Designing a nanobody against an Arthrobacter VRR-NUC protein

The target is a VRR-NUC domain-containing protein from Arthrobacter agilis, possibly a single domain of it. The site is mostly helical and mixes charged and hydrophobic side chains.

Target sequence: MTRFPVLTAAEHRLKMCNAWSEQQLQDKVVQLAEELGWMTFHVYDSRRSNPGWPDLVLVHPVCRRLIIWELKSKNGRATPAQLTWLTALRNLGLNVGIKKPEDWASESIQRELAARADSTIEGTPSA

Starting nanobody: QVQLVESGGGLVQAEGSLRLSCLVSGDADLDNIVGWYRQAPGKQREFVARILDDSFTNYADSVRGRFTISKDNSKKTLYLQMGSLQPEDTAVYYCRLRSKGVYWGQGTQVTVSS

This is the structural model for those sequences.
Amino acid sequence: MTRFPVLTAAEHRLKMCNAWSEQQLQDKVVQLAEELGWMTFHVYDSRRSNPGWPDLVLVHPVCRRLIIWELKSKNGRATPAQLTWLTALRNLGLNVGIKKPEDWASESIQRELAARADSTIEGTPSA
Amino acid sequence: QVQLVESGGGLVQAEGSLRLSCLVSGDADLDNIVGWYRQAPGKQREFVARILDDSFTNYADSVRGRFTISKDNSKKTLYLQMGSLQPEDTAVYYCRLRSKGVYWGQGTQVTVSS
């Protein structure tokens, strides 16, 4: 007769990741993205940029993919300016969103970055 | 002064198994992104497997289910357990470490005969 363990590996990973700052999440995302062949652009000095532009732009020139993410800590929230930008970009059909440490702990970010587009994709409906 | 040294390559029959090792020495450890790549004659070097944060593993479609990446942080060693090997797996296998910079090993030859 077995019982559930006190904390699964997945539950432990979530707890650890939820302590991350926004910068720590960004560092993990950028390091992996560059390893996977993404060109990365991230805003370090948003004080001199239009308000609300998303923090991270990822371009994969070989797979011909573009991702634009706003990164937040567990308790962080998108500002109204950020939501305005994300909505406008999504209405253009771009892959945009808000990512939090839980998205790293679940491995959702890693799977999305590692996913390969069909080599002939130029507008795949489900992509 | 980071060095990566692969070992464990050799000749094996199809459907056989082989375990590659990569010893990391110098001023780096395995807390970074580490993985395996391979290059067959006349082809581009291609991704095989990677591991990060001791938990997330990622495999090329061609090896998923047959190869297993693992590491031993105390020995600073990355492993690739290769099973159900096929002639198409014949290549030079390279260890790769991404930290503040990117480092490659010199490679180890794996040859799978039919």

The target's Lys28, Gln31, Leu32, Glu34, Glu35 and Leu36 form one side of the site, and Trp104, Glu107, Gln110, Arg111 and Ala114 the other. Numbering is sequential along each chain, not by an antibody scheme. Every structure and effect on binding here comes from computer prediction, not laboratory testing. Each mutant is compared with the parent, the best design up to that point. Substitutions are always in the nanobody.

Asp53Val+Asn58Tyr changes CDR2, where Asp53 forms a salt bridge with the target's Lys28 and a hydrogen bond to its Trp104, while Asn58 grazes its Leu36 and Ala114. Should I worry about binding?

Yes, it is predicted to worsen, and the parent stays. The mutant has no reliable pose on the target. Valine can make neither of aspartate's polar interactions, a plausible cause, although the bulky tyrosine may contribute.

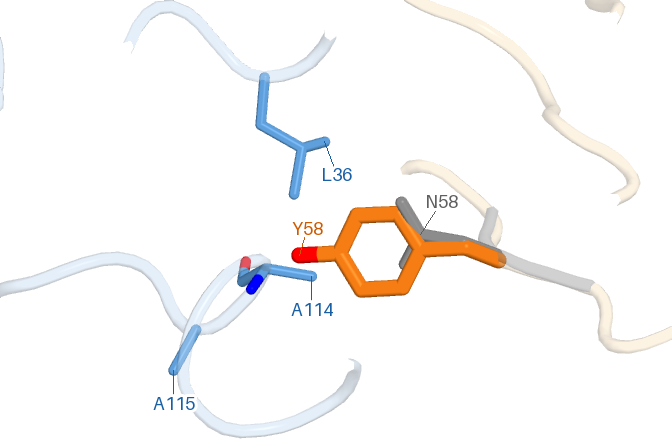
Asn58Tyr overlaid on the parent's pose near target Leu36, Ala114 and Ala115, with the old side chain gray, the new one orange and target residues blue. Throughout, dashed lines are the polar contacts of just the one model drawn; some don't hold up in repeat predictions, and the text doesn't count them.

Arg50 in CDR2 rests against the target's Leu36, and Arg96 in CDR3 forms a salt bridge with its Glu35. Does Arg50Asp+Arg96Ser make the association less stable?

Yes, the computed association is less stable, with no convincing placement, so the pair is dropped. Removing both positive charges and adding a negative one probably suits the acidic Glu35 poorly, but their separate costs are unknown.

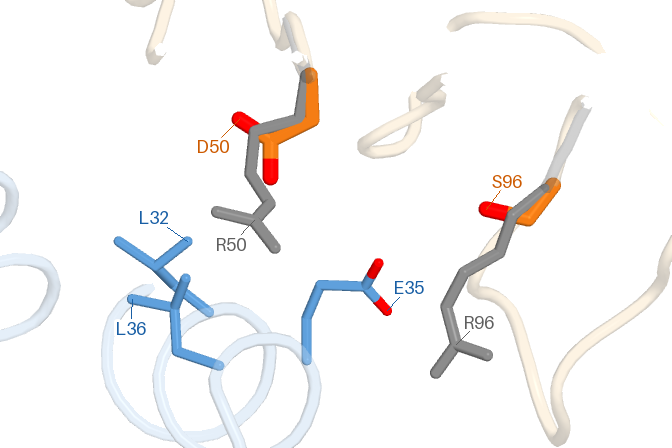
Arg50Asp+Arg96Ser overlaid on the parent's pose near target Leu32, Glu35 and Leu36.

Phe56 in CDR2 lies against the target's Glu107, Gln110 and Arg111. Would you expect Phe56Trp to destabilise the complex?

No, the complex is predicted to be far more stable, and this becomes the parent. Tryptophan keeps Glu107 and Gln110 and contacts Ala114 in place of Arg111, while the nanobody's Arg50 gains contact with target Glu35. The broader ring probably covers this surface more fully.

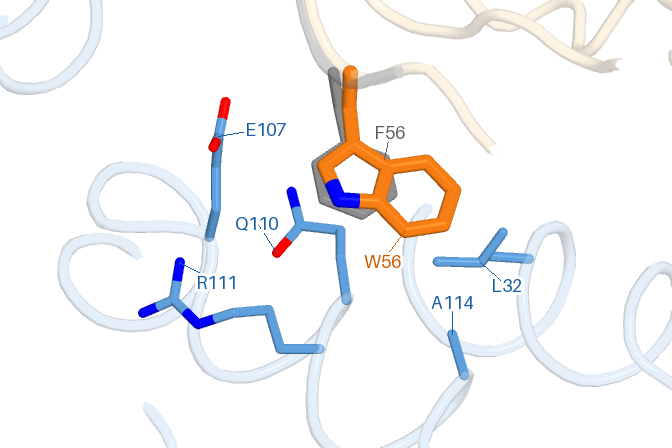
Phe56Trp with target Leu32, Glu107, Gln110, Arg111 and Ala114.

Asp31 in CDR1 makes a backbone hydrogen bond to the target's Gln31. Arg98 in CDR3 also touches Gln31, and forms salt bridges with target Glu34 and Glu35. Does Asp31Tyr+Arg98Val hold on as well as before?

No, it is predicted to hold less well and is set aside. Tyr31 finds no lasting contact, and Val98 reaches only Gln31. The nanobody's Ser55 gains a hydrogen bond to target Glu107, but its Arg50 leaves Glu35. The lost salt bridges are a likely cost, perhaps alongside the lost backbone bond.

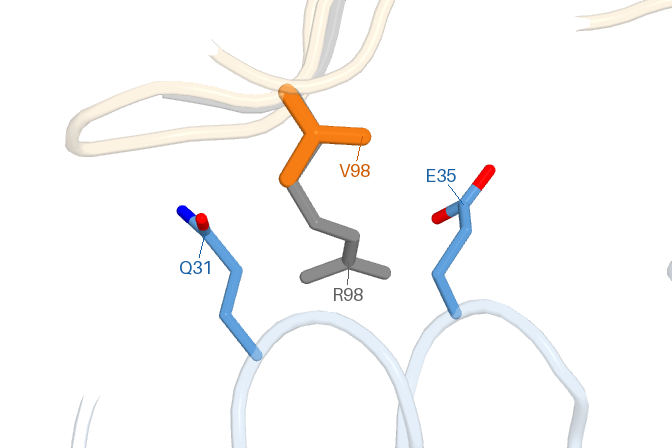
Arg98Val near target Gln31 and Glu35, with the parent overlaid on the mutant's pose.

Leu52 in CDR2 nestles against the target's Leu32 and Trp104, while Arg98 pairs with its Glu34 and Glu35. Is Leu52Tyr+Arg98Thr worth making?

Probably not, as predicted binding falls sharply and no dependable pose emerges. Tyrosine may be too large for leucine's hydrophobic spot, and threonine is short and uncharged. Either could be responsible, and neither is kept.

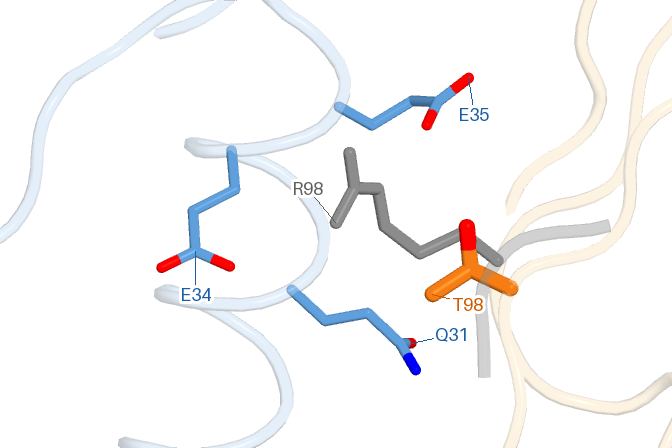
Arg98Thr overlaid on the parent's pose near target Gln31, Glu34 and Glu35.

Arg96 both lies against the target's Glu35 and pairs with its charge. What is the binding verdict on Arg96Ile?

Unfavorable: predicted binding is much weaker, so arginine stays. This substitution alone leaves the nanobody without a trustworthy pose. That suggests Glu35 needs a long, positive partner here, which a branched hydrocarbon cannot replace.

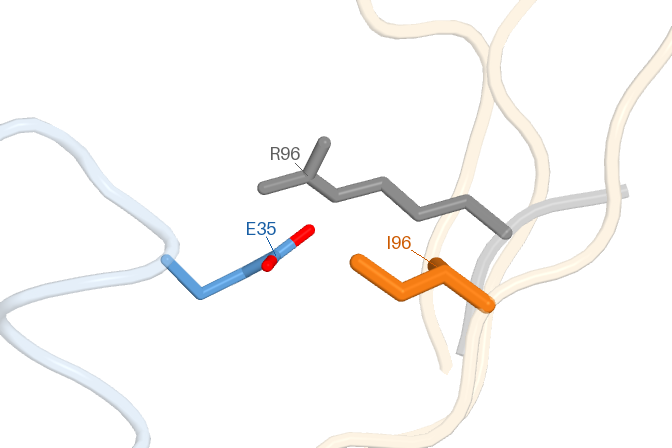
Arg96Ile with target Glu35.

Asn32 in CDR1 only brushes the target's Gln31. Should I worry about Asn32Tyr?

No, it is predicted to enhance binding, and the mutant becomes the parent. Tyrosine also only brushes Gln31, so the contacts do not explain the gain.

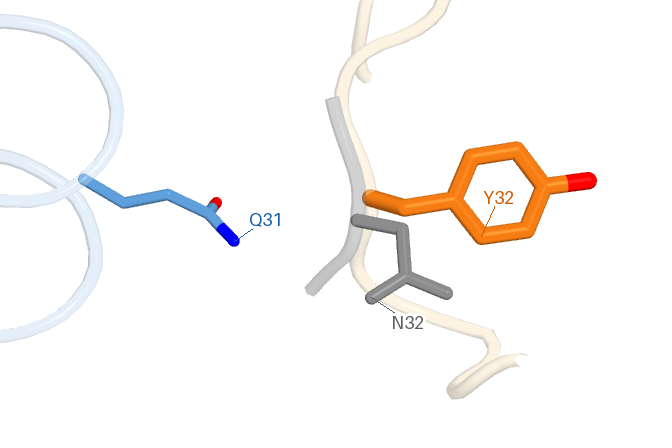
Asn32Tyr with target Gln31.

In this parent, Asp31 forms a salt bridge with the target's Lys28 as well as its backbone bond to Gln31. Ser55 in CDR2 skims target Arg13 and Glu107. Does Asp31Asn+Ser55Asn make the association less stable?

No, the modelled association is more stable, and both substitutions carry forward. Asn31 keeps the backbone bond but loses Lys28, and Asn55 has no persistent contact. The hydrogen bond to target Trp104 passes from the nanobody's Asp53 to its Asp54, and its Arg50 leaves target Leu36. The salt bridge from position 31 seems dispensable, but the gain has no clear source.

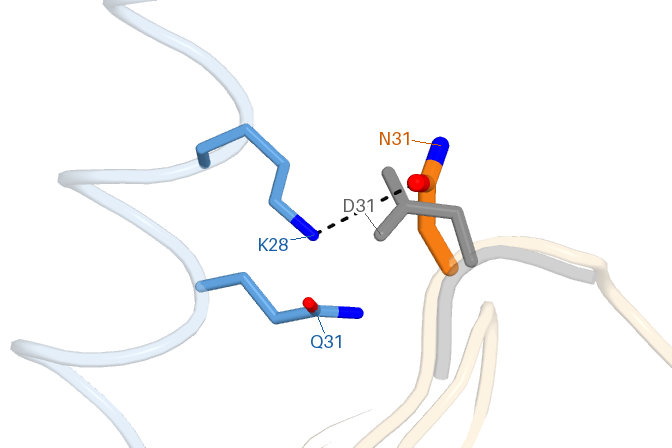
Asp31Asn with target Lys28 and Gln31.

Trp56 sits against the target's Glu107 and Gln110, and Asn58 grazes its Leu36, Ala114 and Asp118. Would you expect Trp56Ile+Asn58Arg to destabilise the complex?

Yes, a large loss of stability is predicted, and the parent stands. The mutant cannot be placed with confidence. Isoleucine lacks tryptophan's broad face, which probably matters, though arginine may also crowd the edge of the site.

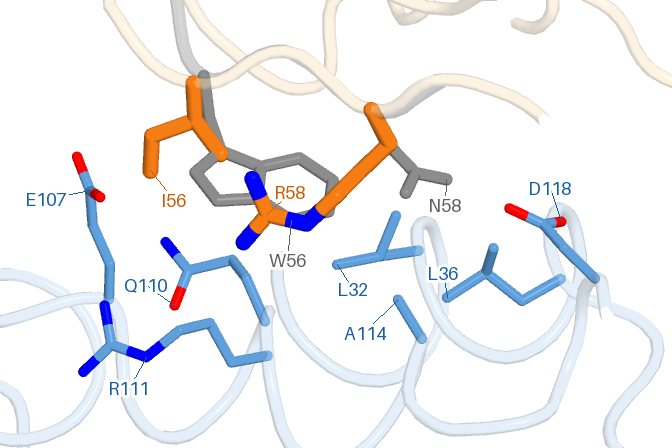
Trp56Ile+Asn58Arg overlaid on the parent's pose near target Leu36, Glu107, Gln110, Ala114 and Asp118.

Trp56 covers the target's Glu107 and Gln110, while Tyr59, also in CDR2, just reaches its Asp118. Does Trp56Tyr+Tyr59Arg hold on as well as before?

No, its predicted hold is far weaker, its pose is uncertain, and it is discarded. A smaller ring bearing a hydroxyl may be a poor substitute for tryptophan, but the arginine's effect cannot be separated out.

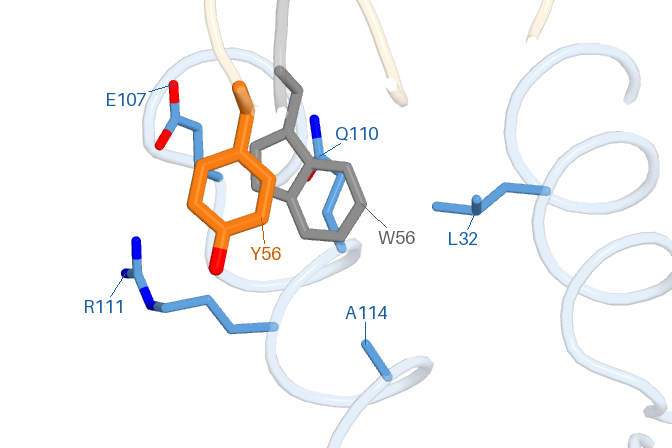
Trp56Tyr overlaid on the parent's pose near target Leu32, Glu107, Gln110, Arg111 and Ala114.

Arg96 still pairs with the target's Glu35, whereas Val102 in CDR3 makes no regular contact with the target. Is Arg96Lys+Val102Ile worth making?

Probably, yes. A gain in binding is predicted, making this the parent. Lys96 preserves the salt bridge, and Ile102 stays out of contact. The pose shifts: the nanobody's Arg50 gains a salt bridge to Glu35, its Arg98 loses the one to Glu34, and its Phe47 leaves target Asp118. Slimmer lysine may let positive charges gather around Glu35, though isoleucine could act indirectly.

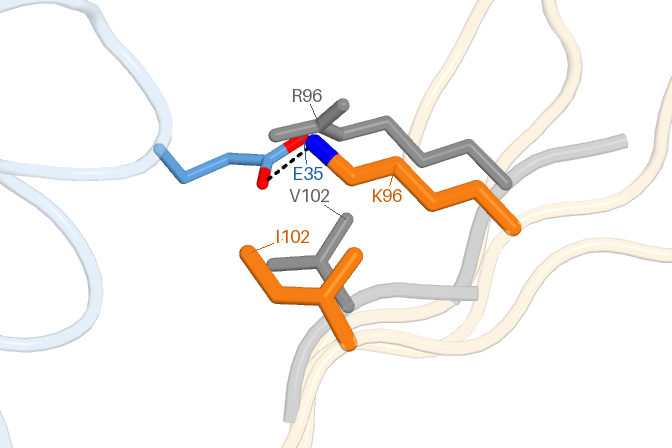
Arg96Lys+Val102Ile with target Glu35.

Ile33 in CDR1 fits against the target's Gln31, Leu32 and Glu35. Arg98 now touches Gln31 and forms a salt bridge with Glu35. What is the binding verdict on Ile33Trp+Arg98Lys?

Unfavorable: much weaker binding is computed, with no credible pose, and the parent is kept. Tryptophan may overfill a snug position. Lysine retains the charge but lacks arginine's flat, hydrogen-bonding tip, so it could share the blame.

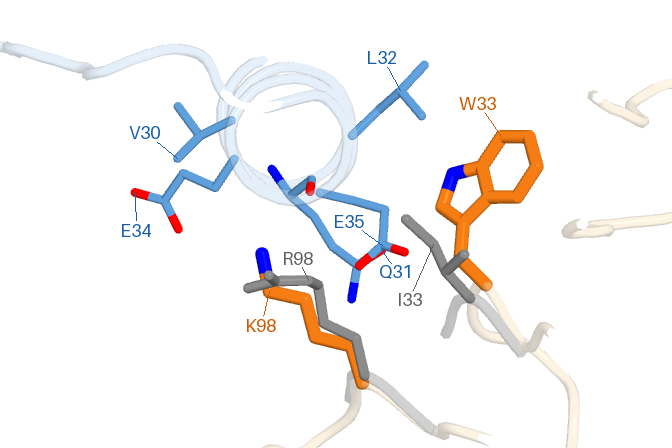
Ile33Trp+Arg98Lys overlaid on the parent's pose near target Gln31, Leu32, Glu34 and Glu35.

Lys96 forms its salt bridge with the target's Glu35, and Ser99 in CDR3 lightly touches target Gln31. Should I worry about Lys96Leu+Ser99Gly?

Yes, predicted binding worsens greatly, so both are rejected. The pose moves, with Leu96 only grazing Glu35 and Gly99 still skimming Gln31. Glycine may loosen the loop, but the missing charge fits the results with serine and isoleucine at position 96.

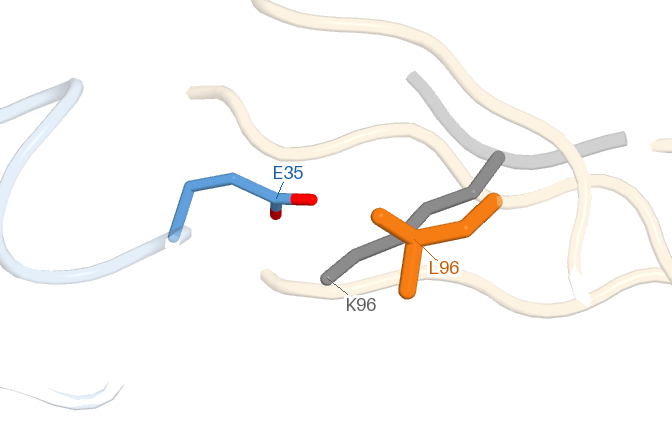
Lys96Leu with target Glu35.

Tyr32 brushes the target's Gln31, and Asn58 its Leu36 and Ala114. Does Tyr32His+Asn58Ile make the association less stable?

Yes, it is modelled as far less stable, without a settled pose, and the parent remains. Such slight contacts do not explain so large a loss. Loop shape may be involved, at either position.

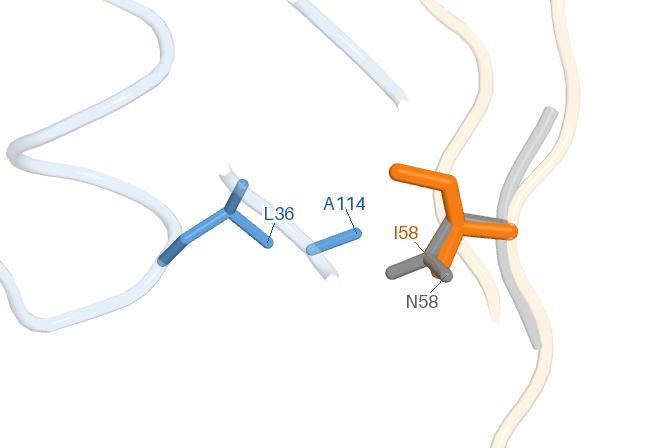
Asn58Ile overlaid on the parent's pose near target Leu36 and Ala114.

Trp56 currently spans the target's Glu107, Gln110 and Ala114. Would you expect Trp56Phe to destabilise the complex?

Yes, the complex is predicted to be less stable, so tryptophan stays. Phenylalanine keeps Glu107 and Gln110 but trades Ala114 for Arg111, and the nanobody's Asp54 gains a hydrogen bond to Gln110. This reversal supports the idea that the larger ring fits better.

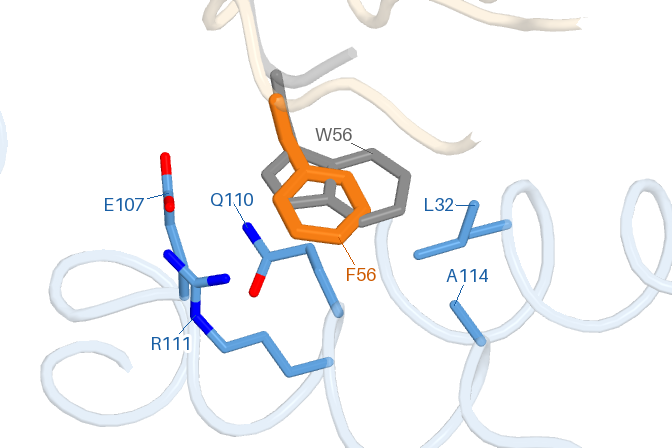
Trp56Phe with target Leu32, Glu107, Gln110, Arg111 and Ala114.

Asn55 has no lasting target contact, while Arg98 lies along the target's Gln31 and pairs with its Glu35. Does Asn55Ser+Arg98Tyr hold on as well as before?

No, it is expected to hold far less well, lacks a reliable pose, and is not adopted. Earlier parents tolerate Ser55, so replacing arginine with a neutral ring is the likelier cause, though this is not tested alone.

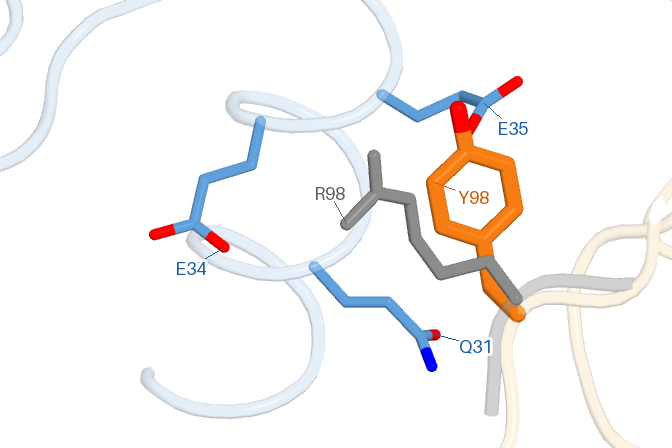
Arg98Tyr overlaid on the parent's pose near target Gln31, Glu34 and Glu35.

The best design overall carries Asp31Asn+Asn32Tyr+Ser55Asn+Phe56Trp+Arg96Lys+Val102Ile. It is predicted to bind far better than the starting nanobody, with a confidently modelled interface.

Final nanobody: QVQLVESGGGLVQAEGSLRLSCLVSGDADLNYIVGWYRQAPGKQREFVARILDDNWTNYADSVRGRFTISKDNSKKTLYLQMGSLQPEDTAVYYCKLRSKGIYWGQGTQVTVSS

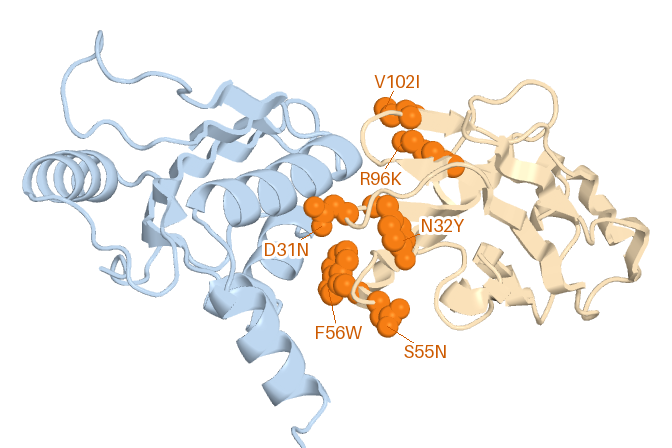
The whole final complex, with the target pale blue, the nanobody pale orange and side chains that differ from the start as orange spheres.

What does this target want from a binder?

The predictions favor long, positive side chains around its Glu35. The nanobody's Arg50, Lys96 and Arg98 all form salt bridges there, and framework Tyr37 adds a hydrogen bond. Position 96 accepts arginine or lysine. Every mutant replacing Arg98 fares worse, although each carries another substitution.

They also favor tryptophan at nanobody position 56, against target Glu107, Gln110 and Ala114. Medium-sized hydrophobic residues, Ile33 and Leu52, cover target Leu32. The nanobody's Asp53 pairs with target Lys28, its Asp54 hydrogen-bonds to Trp104, and its Asn31 backbone holds Gln31. Tyr32 helps for reasons the contacts do not reveal.

The clearest things to avoid, by these predictions, are an uncharged residue at 96 and a smaller side chain at 56. Large rings at 33 or 52, an acid at 50 and replacements for Asp53 or Asn58 also look risky, though that evidence comes only from paired substitutions.